Engineer: The target is an SRPBCC domain-containing protein from Arenimonas: MAIAPDLIATPGVVDLSFRRLLPAPRARVWAAWTEAARFAQWFGPHGSRVDPCEVDARVGGRLFFCHRHLDYPDVWVLGEYTEVVPMERLVFTVGFADPDGQPRPRDNFAAQSRIEVVLSDHAAGTEMRIRHTGLSSDQGESIGWRQSLERLESLFRTDPA

The starting design is an 87-residue minibinder: MSITDEELDALIAAYRSGQIDIVELFSVLAAGITFTPEQKERLIEAVKESGGLLQIQGNYEELRELKELMSPENKALHDEIVRNAFA

Predicted complex (target, then binder):
């Protein structure tokens, strides 16, 4: 009987997983996640840009940025880093925000979700694994991820290790 | 041309169920269909209730291209749907 609350909290949660082999050393892949200028070059769906972008990749540090789209409204994102193991593992939360940096939960979306990035050495460079958890459903997150990862891969194809 | 309420019901149900995606839904606006004010409200709400924000964001460039094919009235409807989904 007493197990139901934990099990109820788990059912219906969508986990998105991605795996990529990147032709770059882990240090360069790590920088693409943890340096604001680099993060802004690739994160987001095609046609959008990230501006402004704040990345403080340390435990308790803040992630705060805006996706901008020509003729469409801005989308502000706020997160917090919960695990940072250099060149190995990065875990942070994300949720919608107002432009002033305050959380702005939206109907039909989880108030926040969790992104886990794990990097390891590979003969081709770096193996990157991503899990995005805590989503109530895939309401477009997988589309955005595929497009972001295409942009990231493109950066390393033109400047291999 | 116009769309019946029954046809709109089927379109919205197909979108909500995932049988058609957000791009396919918006393509109807580019097909020269005229909507009543009540039908416009139903489309706006269906997209907002279905979490259309990220679907629109992820298809942003294609939806902008479709908008160029729309009548002025349907360009305005497109913008209203987007504004409400992002609200």
């Amino acid at each position: 009987m007493a197990i139901a609350p934990d099990l109820i909290a788990t059912p219906g949660v969508v986990d998105l997983s991605f795996r990529r082999l990147l032709p770059a050393p882990r240090a360069r892949v790590w920088a693409a996640w943890t340096e604001a200028a680099r993060f802004a070059q690739w994160f987001g769906p095609h046609g959008s840009r990230v501006d402004p972008c704040e990345v403080d990749a340390r435990v308790g540090g803040r992630l705060f940025f805006c996706h901008r789209h020509l003729d469409y409204p801005d989308v502000w994102v706020l997160g917090e880093y919960t695990e940072v193991v250099p060149m190995e593992r990065l875990v942070f939360t994300v949720g919608f925000a107002d432009p002033d940096g305050q959380p702005r939960p939206r109907d039909n979306f989880a108030a926040q979700s969790r992104i886990e990035v794990v990097l390891s050495d590979h003969a081709a460079g770096t193996e990157m694994r991503i899990r995005h958890t805590g989503l109530s459903s895939d309401q477009g997150e997988s589309i955005g991820w595929r497009q972001s990862l295409e942009r990231l891969e493109s950066l390393f194809r033109t400047d291999p290790a | 041309m116009s769309i019946t309420d029954e046809e709109l019901d089927a379109l919205i149900a197909a979108y909500r169920s995932g049988q058609i995606d957000i791009v396919e839904l918006f393509s109807v606006l580019a097909a020269g269909i005229t909507f009543t004010p009540e039908q416009k409200e139903r489309l706006i709400e269906a997209v907002k209730e279905s979490g259309g924000l990220l679907q629109i964001q992820g298809n942003y460039e294609e939806l902008r291209e479709l908008k160029e094919l729309m009548s002025p009235e349907n360009k305005a409807l497109h913008d209203e749907i987007v504004r409400n989904a992002f609200a």

Where do they meet?

Analyst: Mainly along the binder's fourth and fifth helices. The target offers loops carrying Pro45, His69, Tyr72, Arg106 and Phe109, strands carrying Val75 and Phe96, and a helix beginning around Glu141. Every structure here, and every gain, loss or tie, is computed rather than measured. Each mutant changes the binder and is compared with the template, the best design so far.

Engineer: In helix 4, Ile56 rests on target Tyr72, while Gln57 touches target Pro45 and hydrogen-bonds to His69. What is your verdict on isoleucine 56 to phenylalanine with glutamine 57 to isoleucine?

Analyst: Unfavourable; predicted binding goes down. Phe56 keeps the Tyr72 contact and Ile57 adds target Val75, but its hydrocarbon side chain cannot hydrogen-bond. Binder Arg64 also loses its salt bridge to target Asp71. Those polar losses may outweigh the added packing.

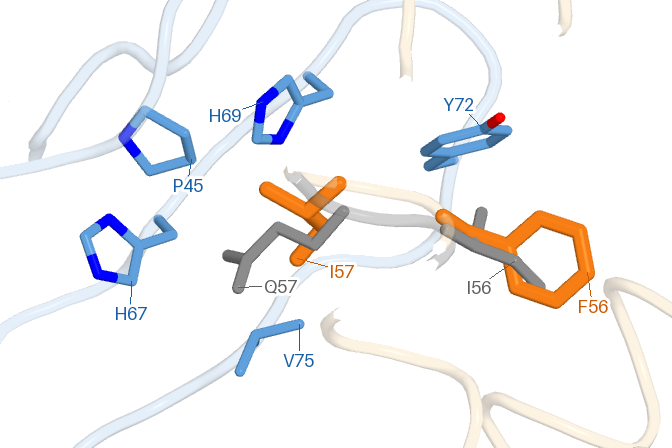
Isoleucine 56 to phenylalanine and glutamine 57 to isoleucine near target His69 and Tyr72, with old side chains gray, new ones orange and target residues blue. The close-ups each come from a single predicted structure, whose polar contacts are dashed; the text follows the consensus of the predictions, so the two can differ.

Engineer: Gln55 grazes target Gln139 and Gly140; Val82, in helix 5, sits against target Tyr72 and Pro73. Suppose we introduce glutamine 55 to valine and valine 82 to glutamine?

Analyst: Binding would probably weaken greatly, and no reliable complex emerges. A polar amide may suit those two rings poorly, though valine could also destabilize helix 4.

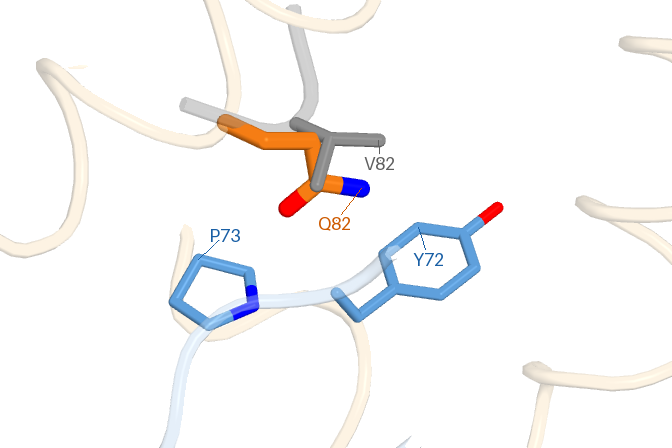
Valine 82 to glutamine beside target Tyr72 and Pro73.

Engineer: Gln57 bonds to target His69, Glu61 touches target Gly47, and Arg64 pairs with target Asp71. Rate glutamine 57 to lysine, glutamate 61 to glutamine and arginine 64 to tyrosine: helps, hurts or neutral?

Analyst: Hurts badly, by prediction, leaving the placement uncertain. Tyrosine cannot replace the salt bridge, and lysine cannot accept a hydrogen bond as glutamine can; either might contribute.

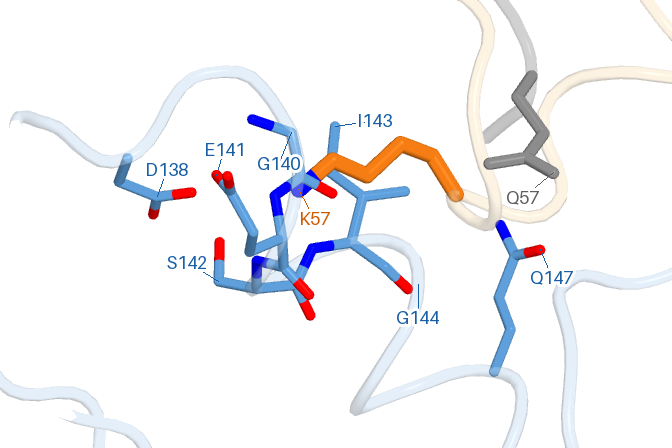
Glutamine 57 to lysine, overlaid on the template's pose, near target Glu141, Gly144 and Gln147.

Engineer: Helix 4's Leu53 and Leu54 both contact target Phe96 and Phe109, while Leu63 brushes target Tyr72. Claim: leucine 53 to valine, leucine 54 to tyrosine and leucine 63 to tyrosine make a better binder. Agree?

Analyst: Disagree; it is predicted to bind far worse, without a dependable pose. Shrinking one leucine and enlarging its neighbour plausibly spoils their fit against the phenylalanines.

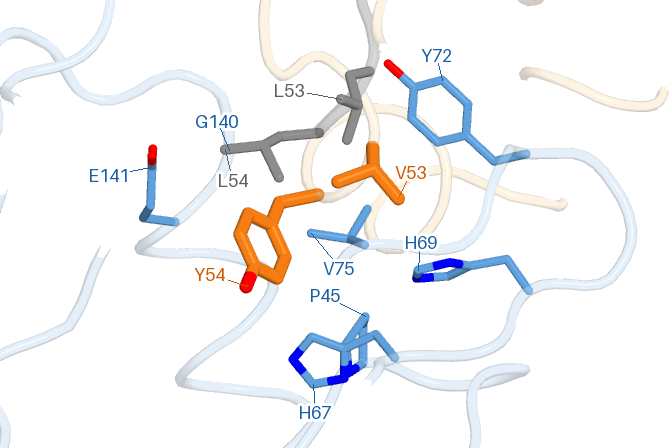
Leucine 53 to valine and leucine 54 to tyrosine, with target His69, Val75 and Glu141.

Engineer: Ile56 lies on target Tyr72, which Leu63 only skims. Do isoleucine 56 to aspartate and leucine 63 to methionine weaken the binder?

Analyst: Yes, it is modelled as weaker. The binder shifts: Met63 takes up Tyr72, Asp56 meets target Gln139, and binder Leu53 leaves target Phe96 and Arg106. A carboxylate is probably a poor substitute for isoleucine against an aromatic ring.

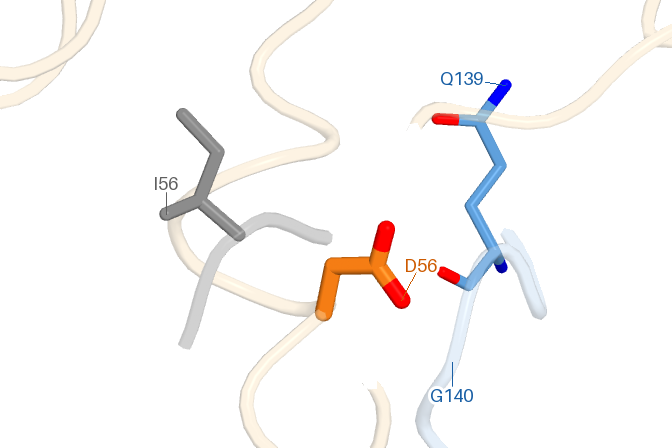
Isoleucine 56 to aspartate near target Gln139 and Gly140, with the old binder overlaid on the new pose.

Engineer: Leu53 nestles against target Phe96, Arg106 and Phe109; Phe86, in helix 5, covers target Pro73 and Val75. What do leucine 53 to arginine and phenylalanine 86 to lysine do to affinity?

Analyst: They sharply reduce predicted affinity, and no convincing arrangement appears. Both put positive charge on greasy surfaces near target Arg106, which likely costs packing and adds repulsion.

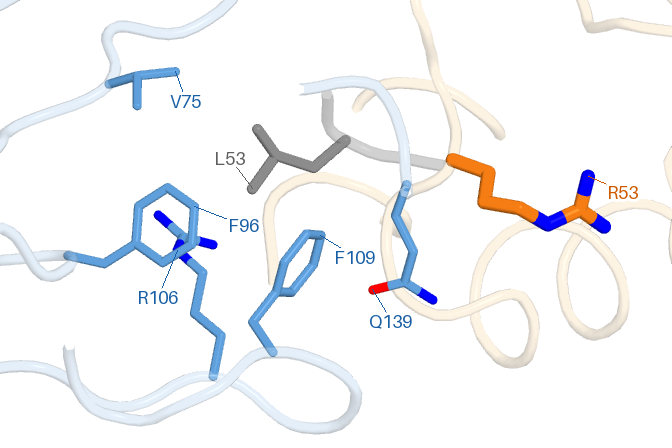
Leucine 53 to arginine, overlaid on the template's pose, among target Phe96, Arg106 and Phe109.

Engineer: Leu54 contacts target Phe96 and Phe109, Gln57 bonds to target His69, and Gly58's backbone bonds to target Gln147. Your verdict on leucine 54 to lysine, glutamine 57 to phenylalanine and glycine 58 to isoleucine?

Analyst: Unfavourable; computed binding falls. In a shifted pose, Phe57 reaches target Phe43 and Trp145, but Lys54 hardly meets the phenylalanines and Ile58 only grazes target Pro45. The new aromatic packing apparently fails to repay what is lost.

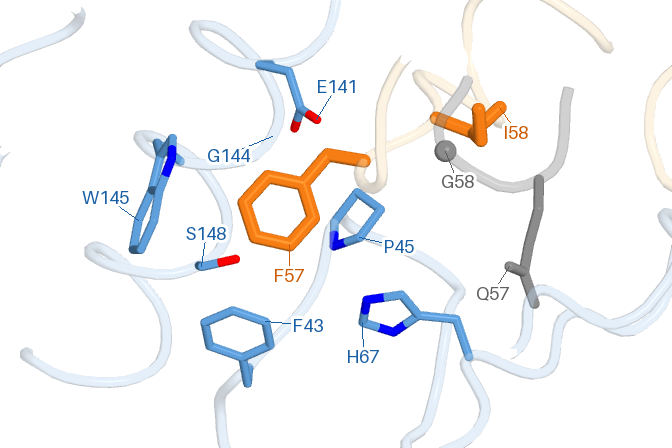
Glutamine 57 to phenylalanine and glycine 58 to isoleucine near target Phe43, Pro45 and Trp145, with the old binder overlaid on the new pose.

Engineer: Lys48, in helix 3, bonds through its backbone to target Asn108, and Glu61 touches target Gly47. Suppose we make lysine 48 to tyrosine and glutamate 61 to proline?

Analyst: Probably little difference in binding, so the template stays. Tyr48 keeps the bond, which needs no particular side chain. Pro61 meets target His46, while binder Arg64 loses some packing; gains and losses may cancel.

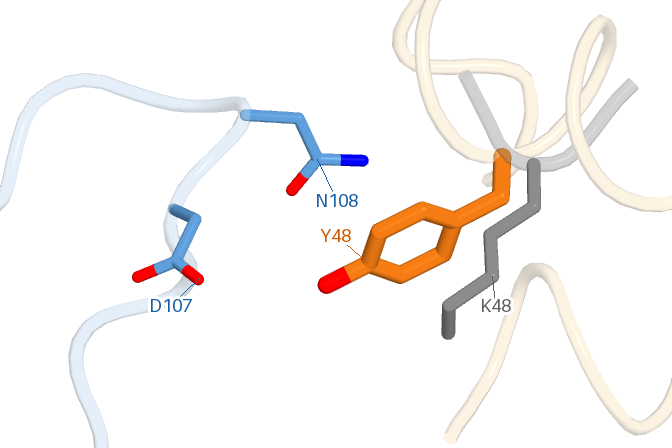
Lysine 48 to tyrosine beside target Asp107 and Asn108.

Engineer: Ser50 ends helix 3 with a backbone bond to target Gln139, and Gly51, in the following loop, barely reaches the target. Rate serine 50 to threonine with glycine 51 to lysine.

Analyst: Helps, in the prediction, and this mutant becomes the template. Lys51 lies along target Phe109, hydrogen-bonds to Ser136 and Ser137, and forms a salt bridge with Glu141. That plausibly outweighs losing the bonds from binder positions 50 and 57, though neither change is tested alone.

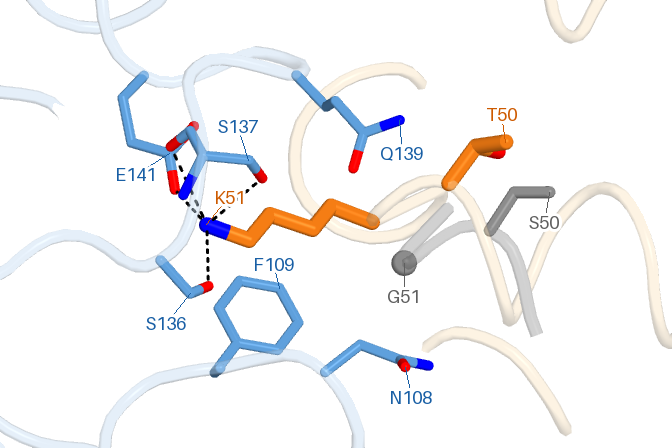
Serine 50 to threonine and glycine 51 to lysine near target Ser136, Ser137 and Glu141.

Engineer: Glu49 skims target Asn108 and Gln139; Leu54 presses on target Phe109, Gly140 and Glu141. Claim: glutamate 49 to lysine with leucine 54 to glutamate beats the template.

Analyst: Disagree; expected binding is worse. Lys49 stays peripheral. Glu54 keeps the leucine's neighbours but brings negative charge close to target Glu141, a likely repulsion, and binder Lys51 loses a bond to target Ser137.

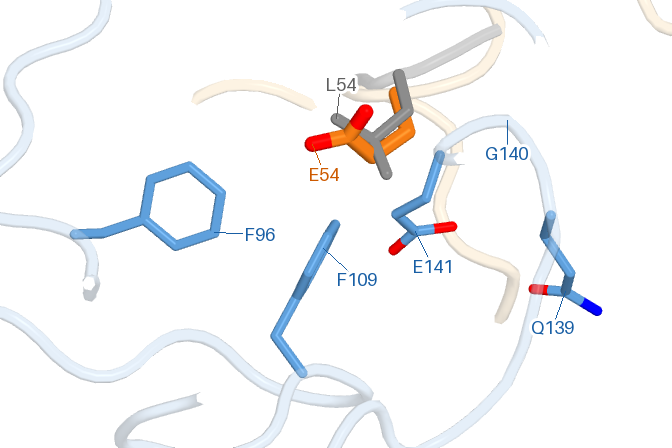
Leucine 54 to glutamate beside target Phe109 and Glu141.

Engineer: Lys51 holds that salt bridge and the serine bonds, while Gly58 offers only its backbone to target Gln147. Do lysine 51 to glycine and glycine 58 to isoleucine weaken binding?

Analyst: No, predicted binding is stronger, making this the template. The lysine's bonds vanish, but Ile58 keeps the Gln147 bond and packs against target Gly140 and Ile143. Binder Gln57 regains target His69, and binder Tyr60 bonds to target Ser48's backbone. Isoleucine probably covers hydrophobic surface that glycine leaves bare. Its poorer showing alongside Lys54 and Phe57 suggests that its neighbours matter.

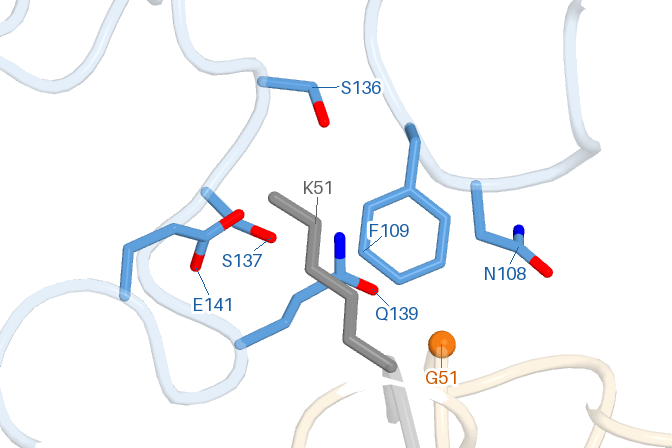
Lysine 51 to glycine near target Ser136, Ser137 and Glu141.

Engineer: Glu49's backbone now bonds to target Asn108, Leu53 contacts target Phe96, Arg106 and Phe109, and Gln55 brushes target Gln139. What do glutamate 49 to tyrosine, leucine 53 to tyrosine and glutamine 55 to leucine do to affinity?

Analyst: They lower it greatly in the model, which cannot place the binder with confidence. Tyrosine may be too bulky for the leucine's niche, but the changes cannot be separated.

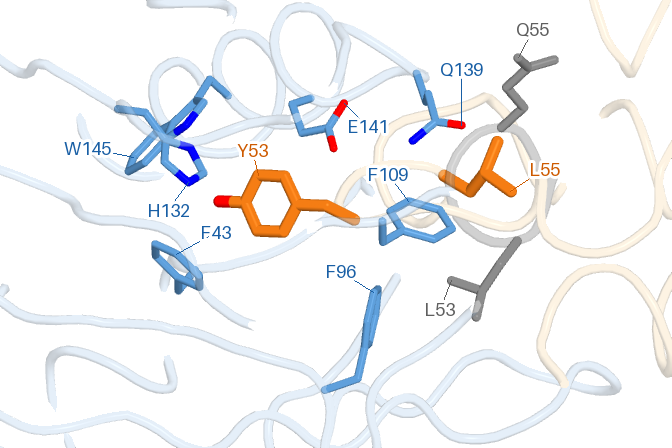
Leucine 53 to tyrosine and glutamine 55 to leucine, overlaid on the template's pose, near target Phe96, Phe109 and Gln139.

Engineer: From those same contacts, what is your verdict on glutamate 49 to arginine with leucine 53 to isoleucine?

Analyst: Unfavourable; modelled binding drops. Arg49 preserves the backbone bond, while Ile53 trades target Phe109 for Val75. Isoleucine branches nearer the backbone than leucine, so shape may matter here as well as greasiness.

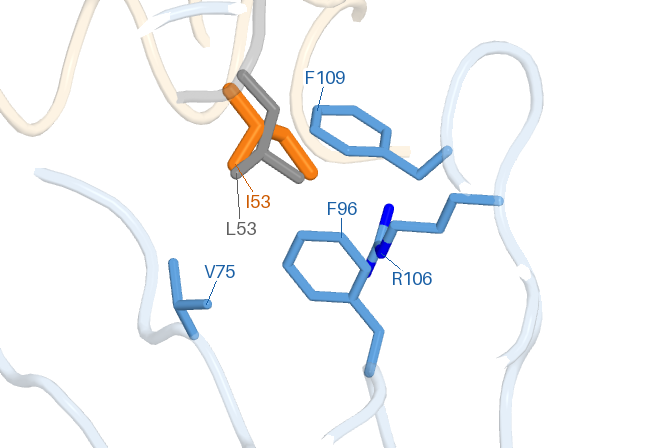
Leucine 53 to isoleucine among target Val75, Phe96, Arg106 and Phe109.

Engineer: Thr34, in a loop, has no lasting target contact. Thr50 grazes target Asn108 and Gln139, and Glu61 grazes target His46 and Gly47. Suppose we introduce threonine 34 to glutamate, threonine 50 to serine and glutamate 61 to leucine?

Analyst: Binding would likely improve, and the template takes all three. Glu34 remains away from the target, and Ser50 and Leu61 barely reach it, so contacts do not explain the gain.

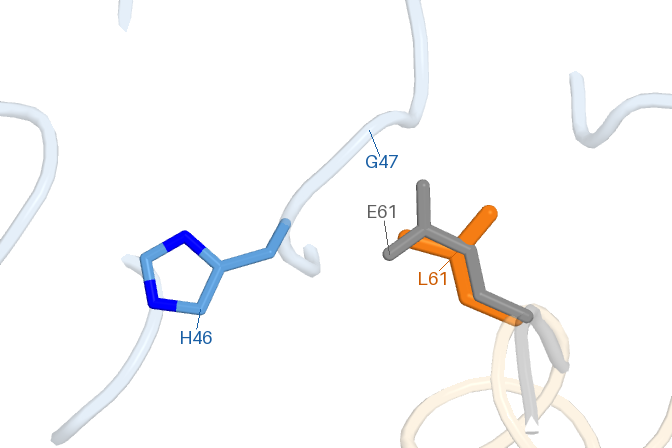
Glutamate 61 to leucine beside target His46 and Gly47.

Engineer: Gln57 bonds to target His69. Tyr60, a helical turn along, lies against target His69 and Tyr72 and bonds to the backbone of target Gly47 and Ser48. Rate glutamine 57 to tyrosine with tyrosine 60 to asparagine.

Analyst: Hurts greatly, as computed. Tyr57 packs against His69 without bonding to it. Asn60 bonds to target His69 and the His46 backbone but abandons Gly47 and Ser48. It is probably too short to replace tyrosine's broad ring and distant hydroxyl.

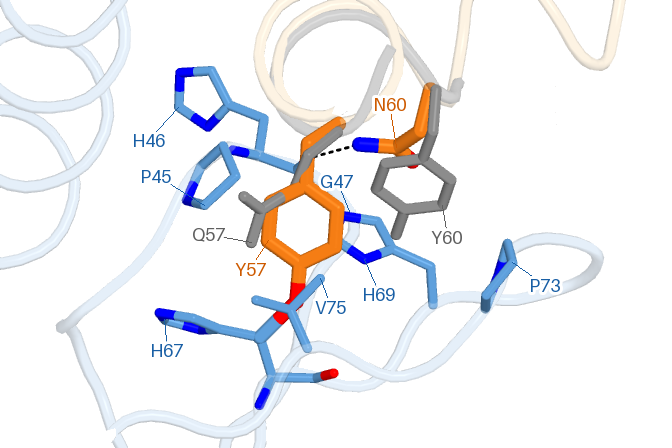
Glutamine 57 to tyrosine and tyrosine 60 to asparagine near target His46, Gly47 and His69.

Engineer: Val82 sits against target Tyr72 and Pro73, and the terminal Ala87 makes a backbone bond to target Arg106. Claim: valine 82 to phenylalanine with alanine 87 to proline binds better.

Analyst: Disagree; the prediction is far worse. Phe82 keeps both neighbours, but the binder shifts, Pro87 loses the bond, and binder Gln57 leaves target Pro45 and His69. The larger ring may lever the binder aside, or proline may distort its tail.

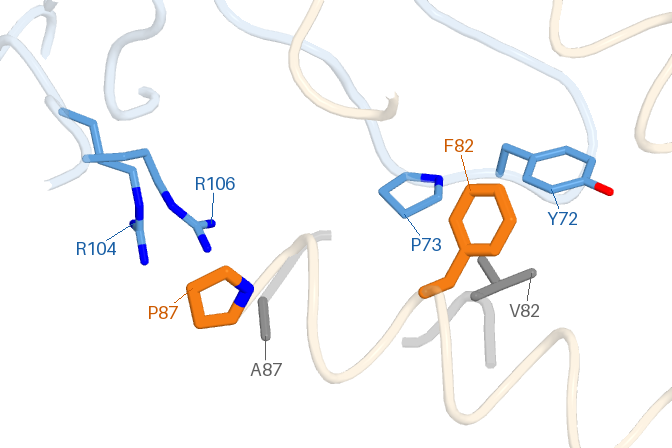
Valine 82 to phenylalanine and alanine 87 to proline near target Tyr72, Pro73 and Arg106.

Engineer: Leu54 contacts target Phe109, Gly140 and Glu141, and Ile56 contacts target Tyr72. Do leucine 54 to isoleucine and isoleucine 56 to lysine weaken binding?

Analyst: Yes, it is predicted to be much weaker, with no trustworthy pose. As with aspartate, charge at 56 may be unwelcome, though altered branching at 54 could contribute.

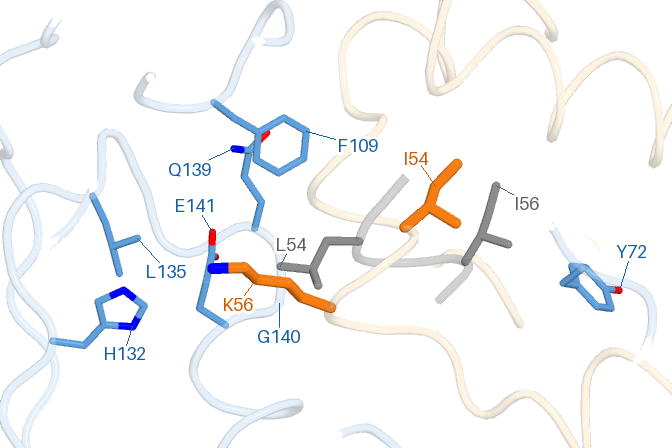
Leucine 54 to isoleucine and isoleucine 56 to lysine, overlaid on the template's pose, near target Tyr72, Phe109 and Glu141.

Engineer: Gln55 skims target Gln139, and Ala87 bonds to target Arg106. What do glutamine 55 to leucine and alanine 87 to tryptophan do to affinity?

Analyst: They reduce the expected affinity. Leu55 packs against Gln139, but Trp87 loses the backbone bond and scarcely touches target Arg104 or Arg106. As with proline, replacing alanine may unseat the tail.

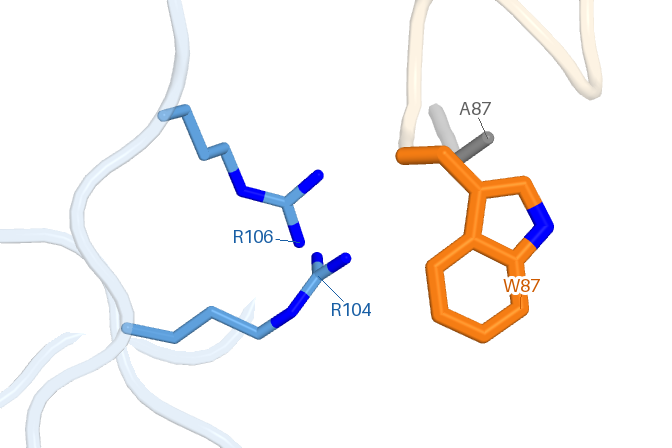
Alanine 87 to tryptophan beside target Arg104 and Arg106.

Engineer: Which design comes out best?

Analyst: The template carrying threonine 34 to glutamate, glycine 58 to isoleucine and glutamate 61 to leucine; positions 50 and 51 are back to their original residues. It is predicted to bind far better than the start, with a confidently modelled interface.

Its sequence is: MSITDEELDALIAAYRSGQIDIVELFSVLAAGIEFTPEQKERLIEAVKESGGLLQIQINYLELRELKELMSPENKALHDEIVRNAFA

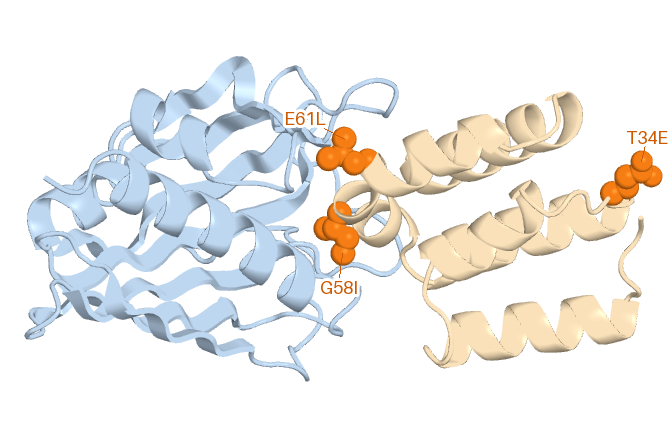
The whole final complex, with the target pale blue, the binder pale orange and side chains that differ from the start as orange spheres.

Engineer: So what does this target want from a binder?

Analyst: The predictions favour well-fitted hydrophobic side chains on helix 4: leucines at 53 and 54 by target Phe96 and Phe109, isoleucine at 56 against target Tyr72, and isoleucine at 58 against target Ile143. Beside them, they favour polar partners: binder Gln57 for target His69, binder Tyr60 for the target's Gly47–Ser48 backbone, and binder Arg64 for target Asp71. From helix 5, His78, Val82 and Phe86 cover the target stretch from Tyr72 to Val75, and a small Ala87 keeps the backbone bond to target Arg106.

Because the changes come in groups, single-position lessons remain inferences. Still, the predictions argue against charge at binder positions 53, 54, 56 and 86, reshaping the two leucines, giving up glutamine's hydrogen bonding at 57 for bulk, shortening Tyr60, and enlarging Val82 or Ala87.